The target was an ACB domain-containing protein from Protostomia.

Target sequence (possibly a single domain): MTEVQTFDEAVSRVRDLTQKPSDDELLELYGLFKQATEGDNTADRPGITNLKGRYKWDSWTAKKGLSKEDAQNEYVAKVKQLMTKYEHS

Starting nanobody (numbered sequentially along the chain): QVQLQESGGGLVQPGGSLRLSCIASGRTFNIFIMGWFRQVPGKERTFVSGILWSSGSTYYVNSVKGRFTISRDRAKNTVYLQMNSLKPEDTAVYYCAASDLLDDEDYWGQGTQVTVSS

The predicted pose of the binder on its target:
Amino acid sequence: MTEVQTFDEAVSRVRDLTQKPSDDELLELYGLFKQATEGDNTADRPGITNLKGRYKWDSWTAKKGLSKEDAQNEYVAKVKQLMTKYEHS
Amino acid sequence: QVQLQESGGGLVQPGGSLRLSCIASGRTFNIFIMGWFRQVPGKERTFVSGILWSSGSTYYVNSVKGRFTISRDRAKNTVYLQMNSLKPEDTAVYYCAASDLLDDEDYWGQGTQVTVSS
Repeated sequence: MTEVQTFDEAVSRVRDLTQKPSDDELLELYGLFKQATEGDNTADRPGITNLKGRYKWDSWTAKKGLSKEDAQNEYVAKVKQLMTKYEHS
Repeated sequence: QVQLQESGGGLVQPGGSLRLSCIASGRTFNIFIMGWFRQVPGKERTFVSGILWSSGSTYYVNSVKGRFTISRDRAKNTVYLQMNSLKPEDTAVYYCAASDLLDDEDYWGQGTQVTVSS
């Protein structure tokens, strides 16, 4: 039912969801996207004044060690899972 | 597309208490974090306290720990800041802020004045 095979297709298709994924699901997608495009996180963790940035930083750092290719594959798999779970256009 | 409206500011003597409220309206479904910042004229806004909307986990700048308590009522889309043992140094305009994971920019209220003075 879901026709998503490549990373670029997954990035495009995630916008077609008509229901909002949970915060944890969105953070997971963020972490995989950053790992897939930039590799391991080497930035300093944001301070308490940037709580959203801290959660995003942690989600990216949790993917440390995945190759860019493996992170792309996991991103594709996650988008497919979300498109099965949620309504989409 | 989230609108924030603060209330509860005012003039209070040192050692006194105030309770700030901030009501969110609009697309509140997406709120990830709400919190409070404060600003003295001519200086940058600084973090006071934050709360994760779904879990209720709370954060405070060191200077207010033990004196201020942040809480929220999800049914009313409202965040509160209970301010006890107020000091003249707490005098500022207090801004409510809200963030979601999908937007790059945060949402801000108009501010409410807190003045701690004899």

All structures and changes in binding were computed, and none was measured.

## Trial 1

The binder received Y59→N, L102→M and D106→F. In CDR2, Y59 had rested against target I48 and L51 and hydrogen-bonded to Y55. In CDR3, L102 had touched target L26, and D106 had formed a salt bridge with target K52.

The mutations were predicted to diminish binding sharply, so the starting design remained the current lead. No reliable complex emerged, perhaps because an aromatic contact and a charge pair were removed together.

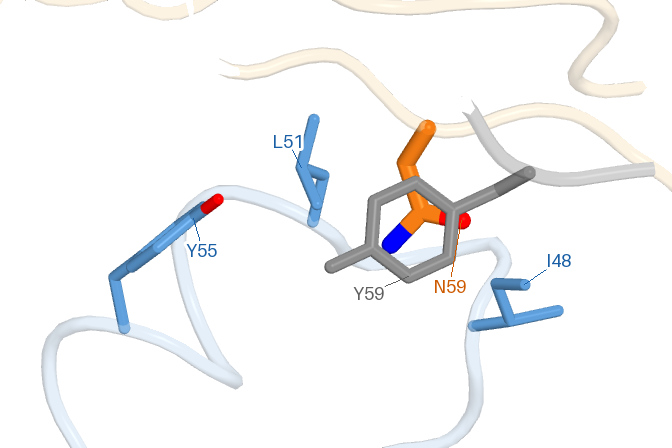
Binder Y59→N near target I48, L51 and Y55, with the old side chain gray, the new one orange and target residues blue. Dashes in these pictures mark polar contacts in a single prediction; only those that persist from model to model count as bonds in the text.

## Trial 2

F29→D replaced a CDR1 ring lying against target K20, and Y59→I replaced the tyrosine contacting target I48, L51 and Y55. The pair greatly underperformed the current lead in silico. Its placement was uncertain, but isoleucine's lack of a ring and hydroxyl may have contributed.

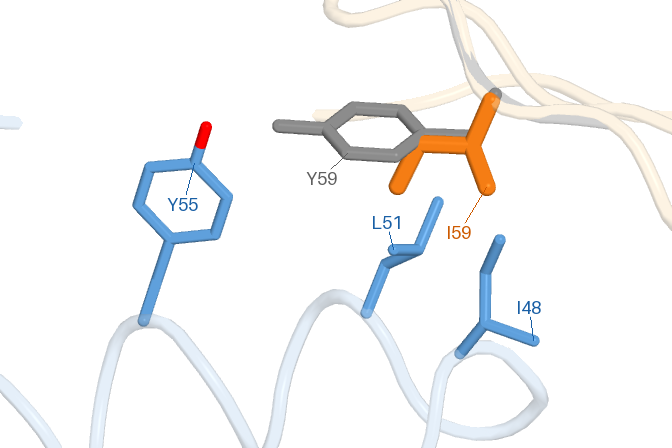
Binder Y59→I, overlaid on the earlier pose, with target I48, L51 and Y55.

## Trial 3

S55→R altered a CDR2 serine with no stable target contact, and L102→E altered the leucine against target L26. These mutations were expected to help, and the variant became the current lead.

Binder R55 formed a salt bridge with target D24, E102 only grazed target L26, and the backbone of binder L101 gained a hydrogen bond to target K56. The added polar contacts plausibly outweighed the reduced packing.

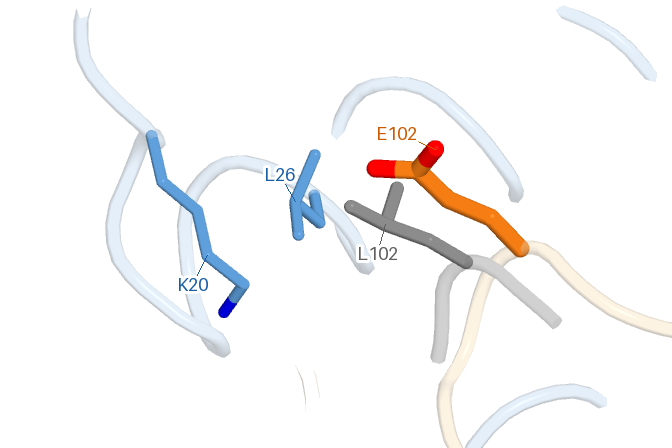
Binder L102→E beside target K20 and L26.

## Trial 4

This trial combined M34→V, S54→E and D103→E. M34 in CDR1 had made no lasting contact, S54 in CDR2 had brushed target D23, and the backbone of D103 in CDR3 had hydrogen-bonded to target K52. The variant outperformed the current lead in silico and replaced it.

Binder E54 formed a salt bridge with target K20, lay against D23 and hydrogen-bonded to its backbone, which probably offset the closeness of two negative charges. V34 stayed off the interface and E103 kept the backbone bond. Binder F32 gained packing on target L27, while L101 lost its packing on target K52.

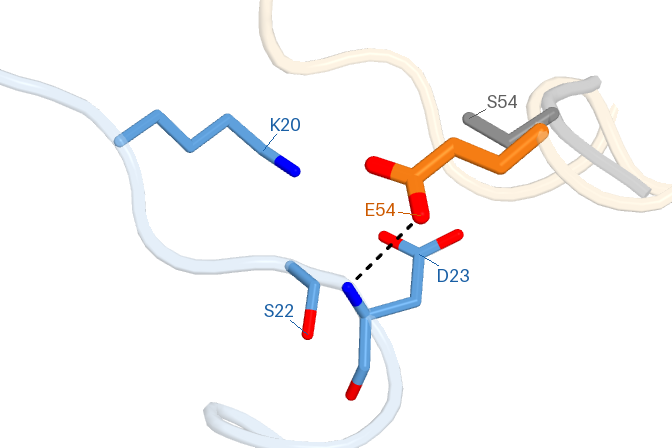
Binder S54→E with target K20, S22 and D23.

## Trial 5

F29→W enlarged the ring against target K20, while E54→D shortened the side chain that reached target K20 and D23. Binding was predicted to diminish, and neither mutation was kept.

W29 still lay against target K20, but D54 retained only the unfavorable proximity to target D23, and binder D106 lost its salt bridge to target K52. Aspartate was probably too short to make glutamate's compensating contacts.

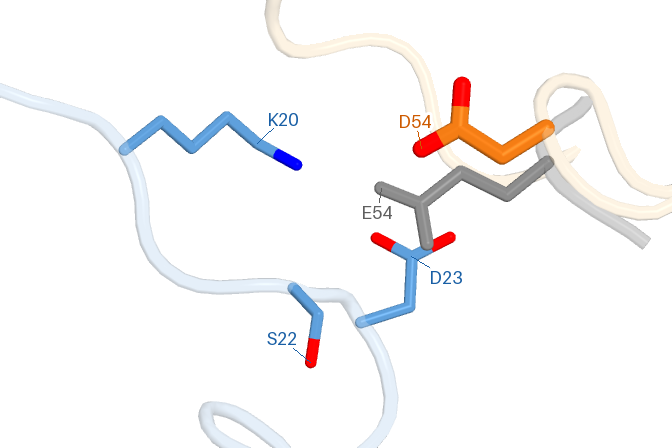
Binder E54→D with target K20, S22 and D23.

## Trial 6

The mutations were F32→I and I33→F in CDR1 and D104→G in CDR3. F32 had sat among target D23, L27, K52 and Y55, I33 had touched target L51 and K52, and D104 had scarcely reached target K52.

The set was expected to hurt severely and was discarded. No dependable binding mode was found; shifting the aromatic ring by one position may have spoiled the fit.

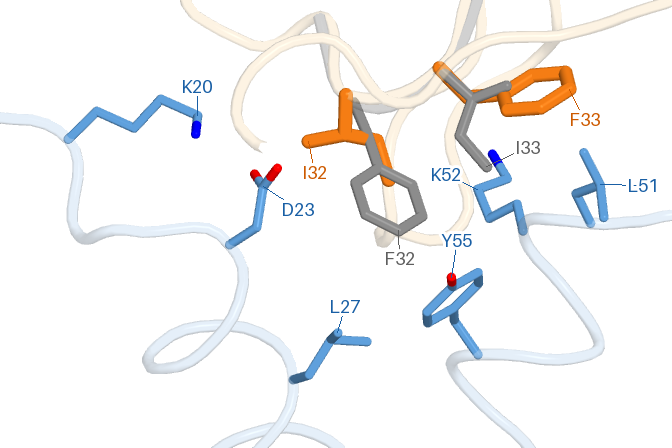
Binder F32→I and I33→F, overlaid on the earlier pose, with target D23, L27, L51, K52 and Y55.

## Trial 7

N30→I changed a CDR1 residue touching target K20, and E54→G removed the side chain engaging target K20 and D23. This variant underperformed in silico, leaving the current lead in place.

I30 still touched target K20 and binder Y59 gained packing on target I48, but G54 made no stable contact. Losing glutamate's interactions was the likelier cost.

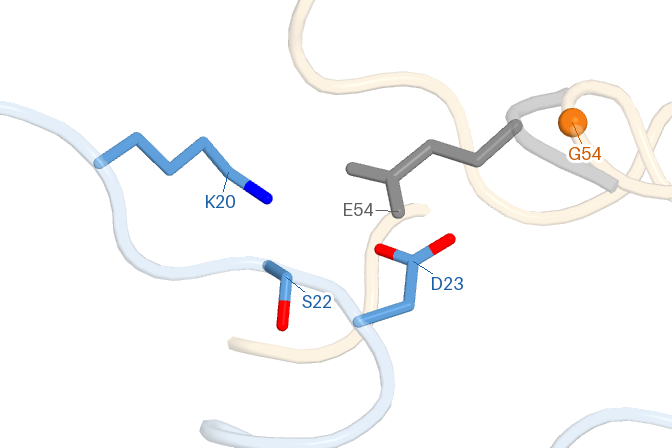
Binder E54→G with target K20, S22 and D23.

## Trial 8

F32→I, L52→M and Y59→L changed binder residues that all contacted target Y55. F32 had also touched target D23, L27 and K52, and Y59 target L51.

Predicted binding diminished steeply, and the variant was dropped. It could not be placed with confidence, though the result suggested that aliphatic side chains substituted poorly for the rings around target Y55.

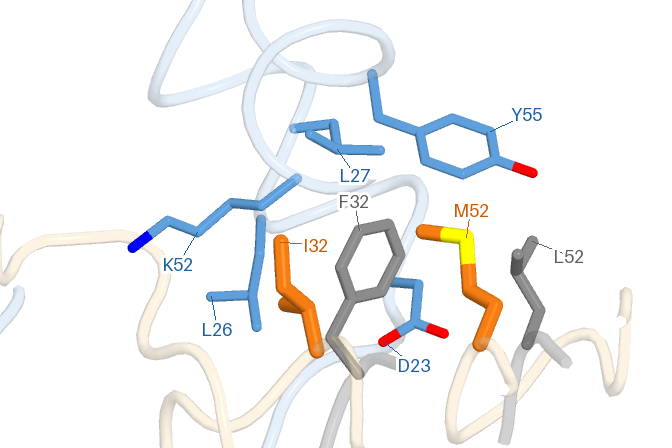
Binder F32→I and L52→M with target D23, L27, K52 and Y55.

## Trial 9

E54→K reversed the charge facing target K20 and D23. It came with D100→Y, where the CDR3 backbone had bonded to target K52, and L101→H, where leucine had covered target D23, L26 and L27.

Together they were expected to hurt badly and were not retained. No trustworthy pose resulted. Repulsion from target K20 and a polar ring against the target leucines were both possible causes.

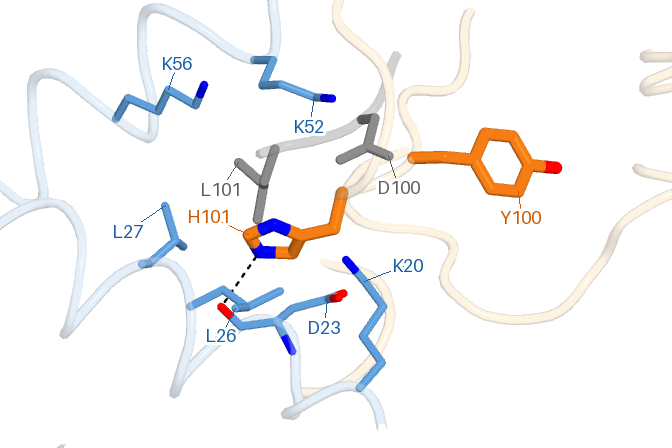
Binder L101→H and D100→Y with target D23, L26, L27 and K52.

## Trial 10

CDR3 received D100→P, L101→Y and D104→P. The D100 backbone had bonded to target K52, which D104 had only skimmed, and L101 had rested on target D23, L26 and L27. In silico, the variant underperformed the current lead, which stood.

P100 and P104 kept the old contacts. Y101 lay against target L26, L27 and K56, with hydrogen bonds to L26 and K56. However, binder N30 lost target K20 and D106 lost its salt bridge to target K52, suggesting that the larger ring or the rigid prolines shifted the fit.

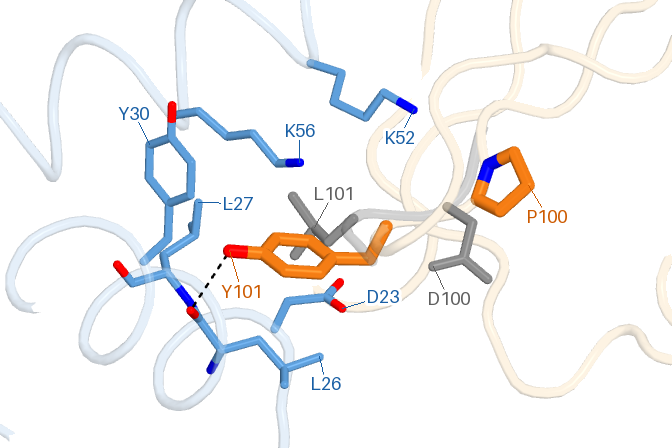
Binder L101→Y and D100→P with target D23, L26, L27, K52 and K56.

## Trial 11

L52→V and S57→D in CDR2 accompanied D100→E. L52 had touched target Y55, S57 had lacked a steady partner, and the D100 backbone had bonded to target K52. The combination was predicted to boost binding and became the current lead.

V52 and E100 preserved those contacts, while target Y55 gained a hydrogen bond from binder D57 and packing from binder I33. Fuller engagement of this tyrosine, whose hydroxyl can donate to a carboxylate, was the likely benefit.

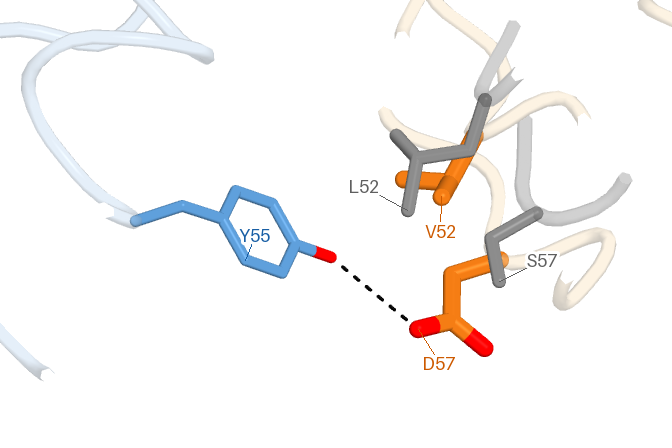
Binder L52→V and S57→D around target Y55.

## Trial 12

The mutations were S99→Y, E100→G and L101→R. S99 and the E100 backbone had contacted target K52, while L101 had covered target D23, L26 and L27 and bonded through its backbone to K56. They were expected to hurt and were set aside.

R101 formed a salt bridge with target D23 and kept L26 but lost L27, and Y99 hardly reached target K52. Neighboring contacts rearranged, with binder E103 trading its bond to target K52 for a salt bridge to K56. The new charge pairs apparently did not repay the lost packing.

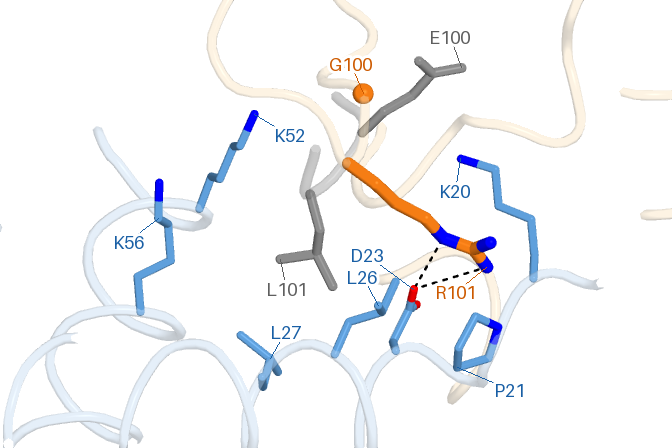
Binder L101→R and E100→G with target D23, L26, L27, K52 and K56.

## Trial 13

This trial introduced F32→L, I33→L and E54→M. In the current lead, F32 touched target D23, K52 and Y55, I33 touched target L51 and Y55, and E54 lay against target D23.

The variant underperformed by a wide margin in silico and was rejected. Its contacts could not be assigned reliably, but loss of the binder's F32 ring was again a suspect.

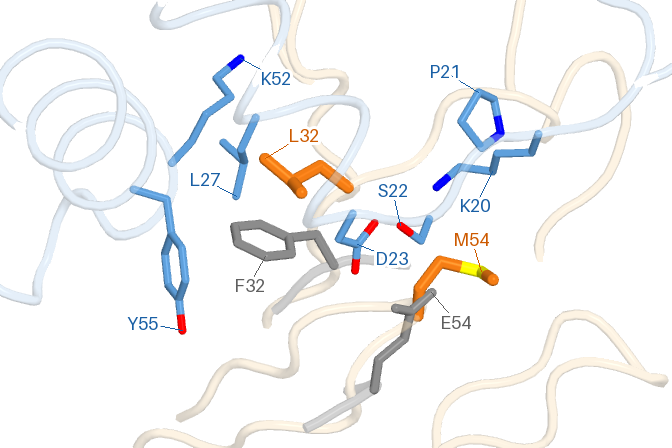
Binder E54→M and F32→L with target K20, D23, L27, K52 and Y55.

## Trial 14

CDR2 received G50→I, E54→D and D57→G. G50 had barely reached target L51, E54 had rested on target D23, and D57 had hydrogen-bonded to target Y55. The mutations were predicted to diminish binding greatly, and none was kept.

I50 packed against target L51, but binder F47 lost that contact. Target Y55 lost its hydrogen bonds to binder positions 57 and 59 and its packing with I33, while D54 kept only the like-charge approach to target D23. Added bulk at position 50 may have displaced its neighbors, compounding the direct losses.

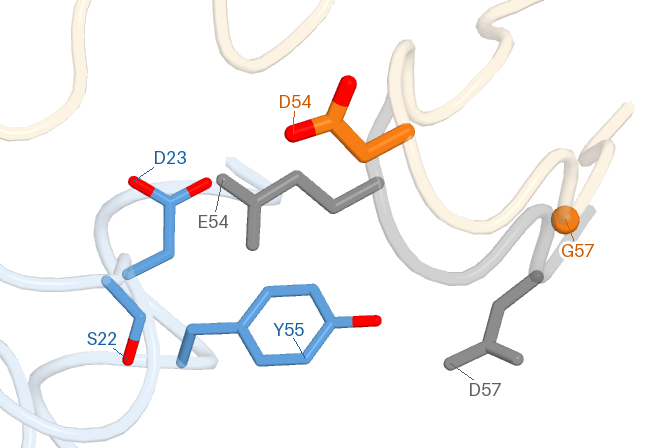
Binder E54→D and D57→G with target S22, D23 and Y55.

## Trial 15

N30→I, S99→V and E100→T were made together. N30 had touched target K20, and S99 and the E100 backbone had engaged target K52. This design outperformed the current lead in silico and was carried forward.

I30 only grazed target K20, V99 lay against target K52, and T100 kept the backbone bond. No new contact explained the gain, although valine may have better suited the lysine's hydrocarbon stem.

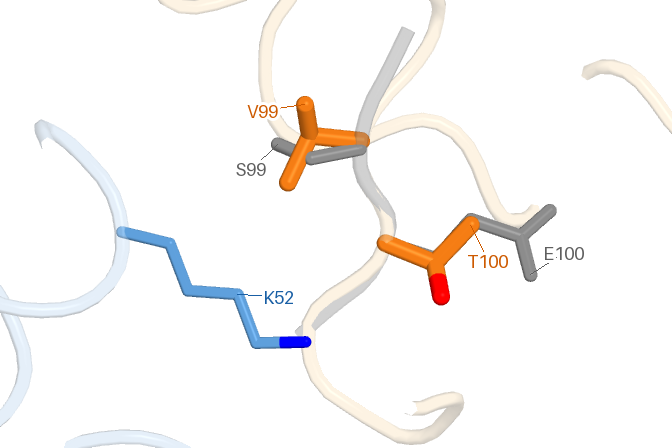
Binder S99→V and E100→T beside target K52.

## Trial 16

E54→D and E102→D each shortened a glutamate. E54 had touched target D23 and bonded to its backbone, and E102 had by now settled against target L26. The pair was expected to hurt, so the current lead was unchanged.

D54 again kept only its proximity to the charge of target D23, and D102 left target L26 to brush K20. Although binder I30 gained packing on target K20, reduced reach probably mattered more.

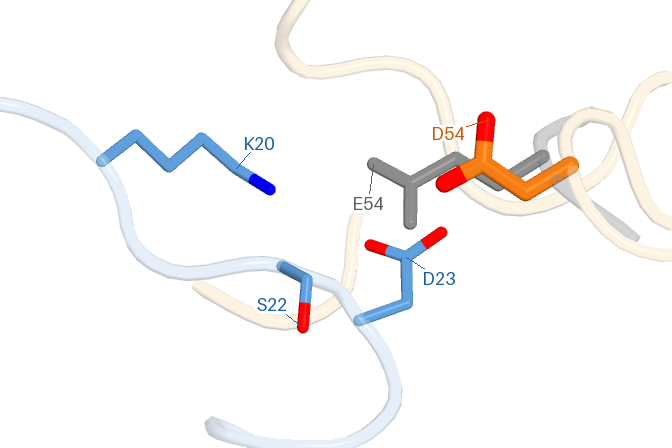
Binder E54→D near target K20, S22 and D23.

## Trial 17

The binder received F32→M, V52→A and R55→G. F32 had contacted target D23, L27, K52 and Y55, V52 had touched target Y55, and R55 had only skimmed target D24 and Y55. A large drop in binding was predicted, and the variant was discarded.

M32 kept target D23 and Y55 but lost L27 and K52, A52 scarcely met the target, and G55 had no steady contact. Binder E54 and D57 lost their hydrogen bonds, and E102 its packing. The smaller side chains seemingly loosened the wider interface.

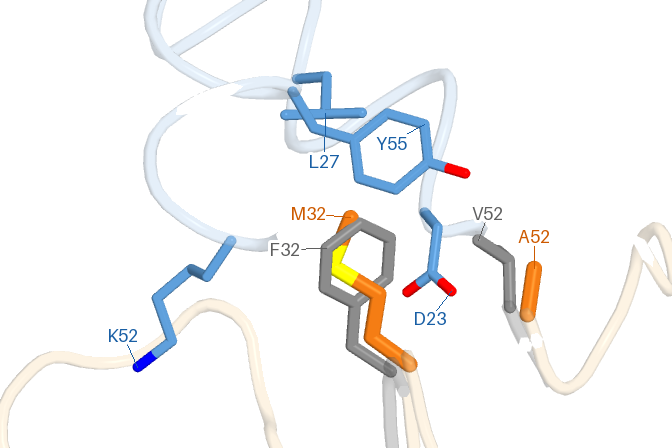
Binder F32→M and V52→A with target D23, L27, K52 and Y55.

## Trial 18

F29→D, W53→V and E54→N were combined. F29 had lain against target K20, W53 in CDR2 had made no stable contact, and E54 had engaged target D23. Predicted binding was essentially unchanged, and the current lead was retained.

D29 barely met target K20, which binder I30 now packed against, and V53 stayed off the interface. N54 hydrogen-bonded to target D23 without charge repulsion, possibly balancing the lost packing.

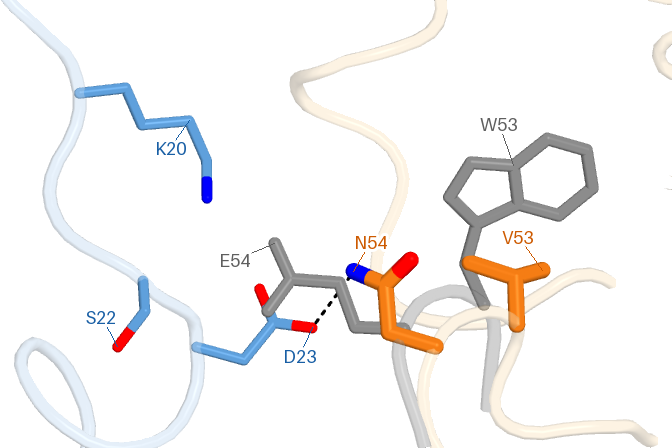
Binder E54→N and W53→V with target K20, S22 and D23.

## Trial 19

I33→A trimmed a side chain touching target L51, and E105→Y changed a CDR3 residue without a steady contact. The pair was expected neither to help nor to hurt, and was not adopted.

A33 only brushed target L51, and Y105 found no partner. Binder F32 lost target L27 and F47 lost target L51, while the L101 backbone gained a bond to target K56 that may have compensated.

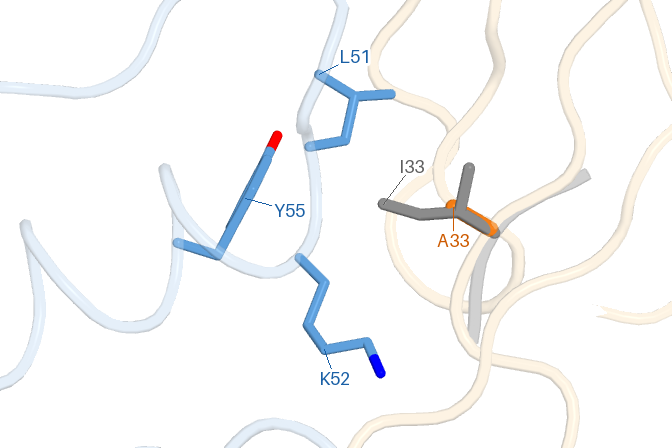
Binder I33→A with target L51, K52 and Y55.

## Final design and target preferences

The best design came from trial 15 and far outperformed the starting nanobody in silico, with a confidently modelled interface. It carried N30→I, M34→V, L52→V, S54→E, S55→R, S57→D, S99→V, D100→T, L102→E and D103→E.

Final sequence: QVQLQESGGGLVQPGGSLRLSCIASGRTFIIFIVGWFRQVPGKERTFVSGIVWERGDTYYVNSVKGRFTISRDRAKNTVYLQMNSLKPEDTAVYYCAAVTLEEDEDYWGQGTQVTVSS

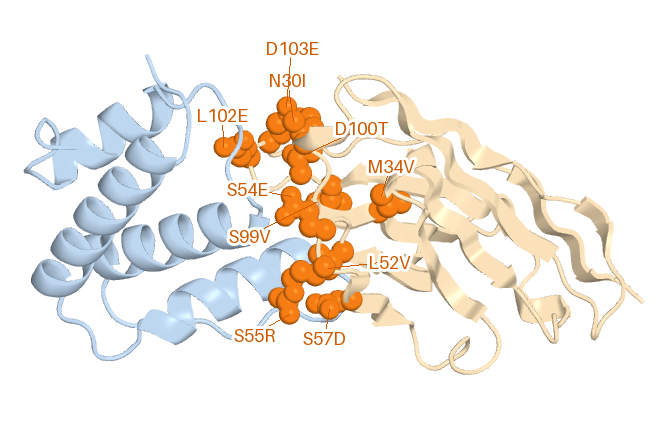
The final complex, with the target pale blue, the binder pale orange and side chains that differ from the start as orange spheres.

Because mutations always came in groups, the role of each position remained an inference. The predictions favored a hydrophobic core of binder residues: aromatic F32 among target D23, L27, K52 and Y55, aromatic Y59 and framework F47 over target I48 and L51, and aliphatic L101 on target L26 and L27. Around it, they favored hydrogen bonds from binder D57 and Y59 to target Y55, with V52 alongside, and a compact V99 plus the backbone at binder positions 100 and 103 against target K52. Glutamate suited binder position 54, beside target D23, where asparagine also appeared tolerable, and position 102, beside target L26.

The predictions disfavored every variant that replaced binder F32, Y59 or L101, even when new salt bridges formed. They also argued against aspartate or glycine at position 54 and, less firmly, bulky side chains at positions 50 and 99.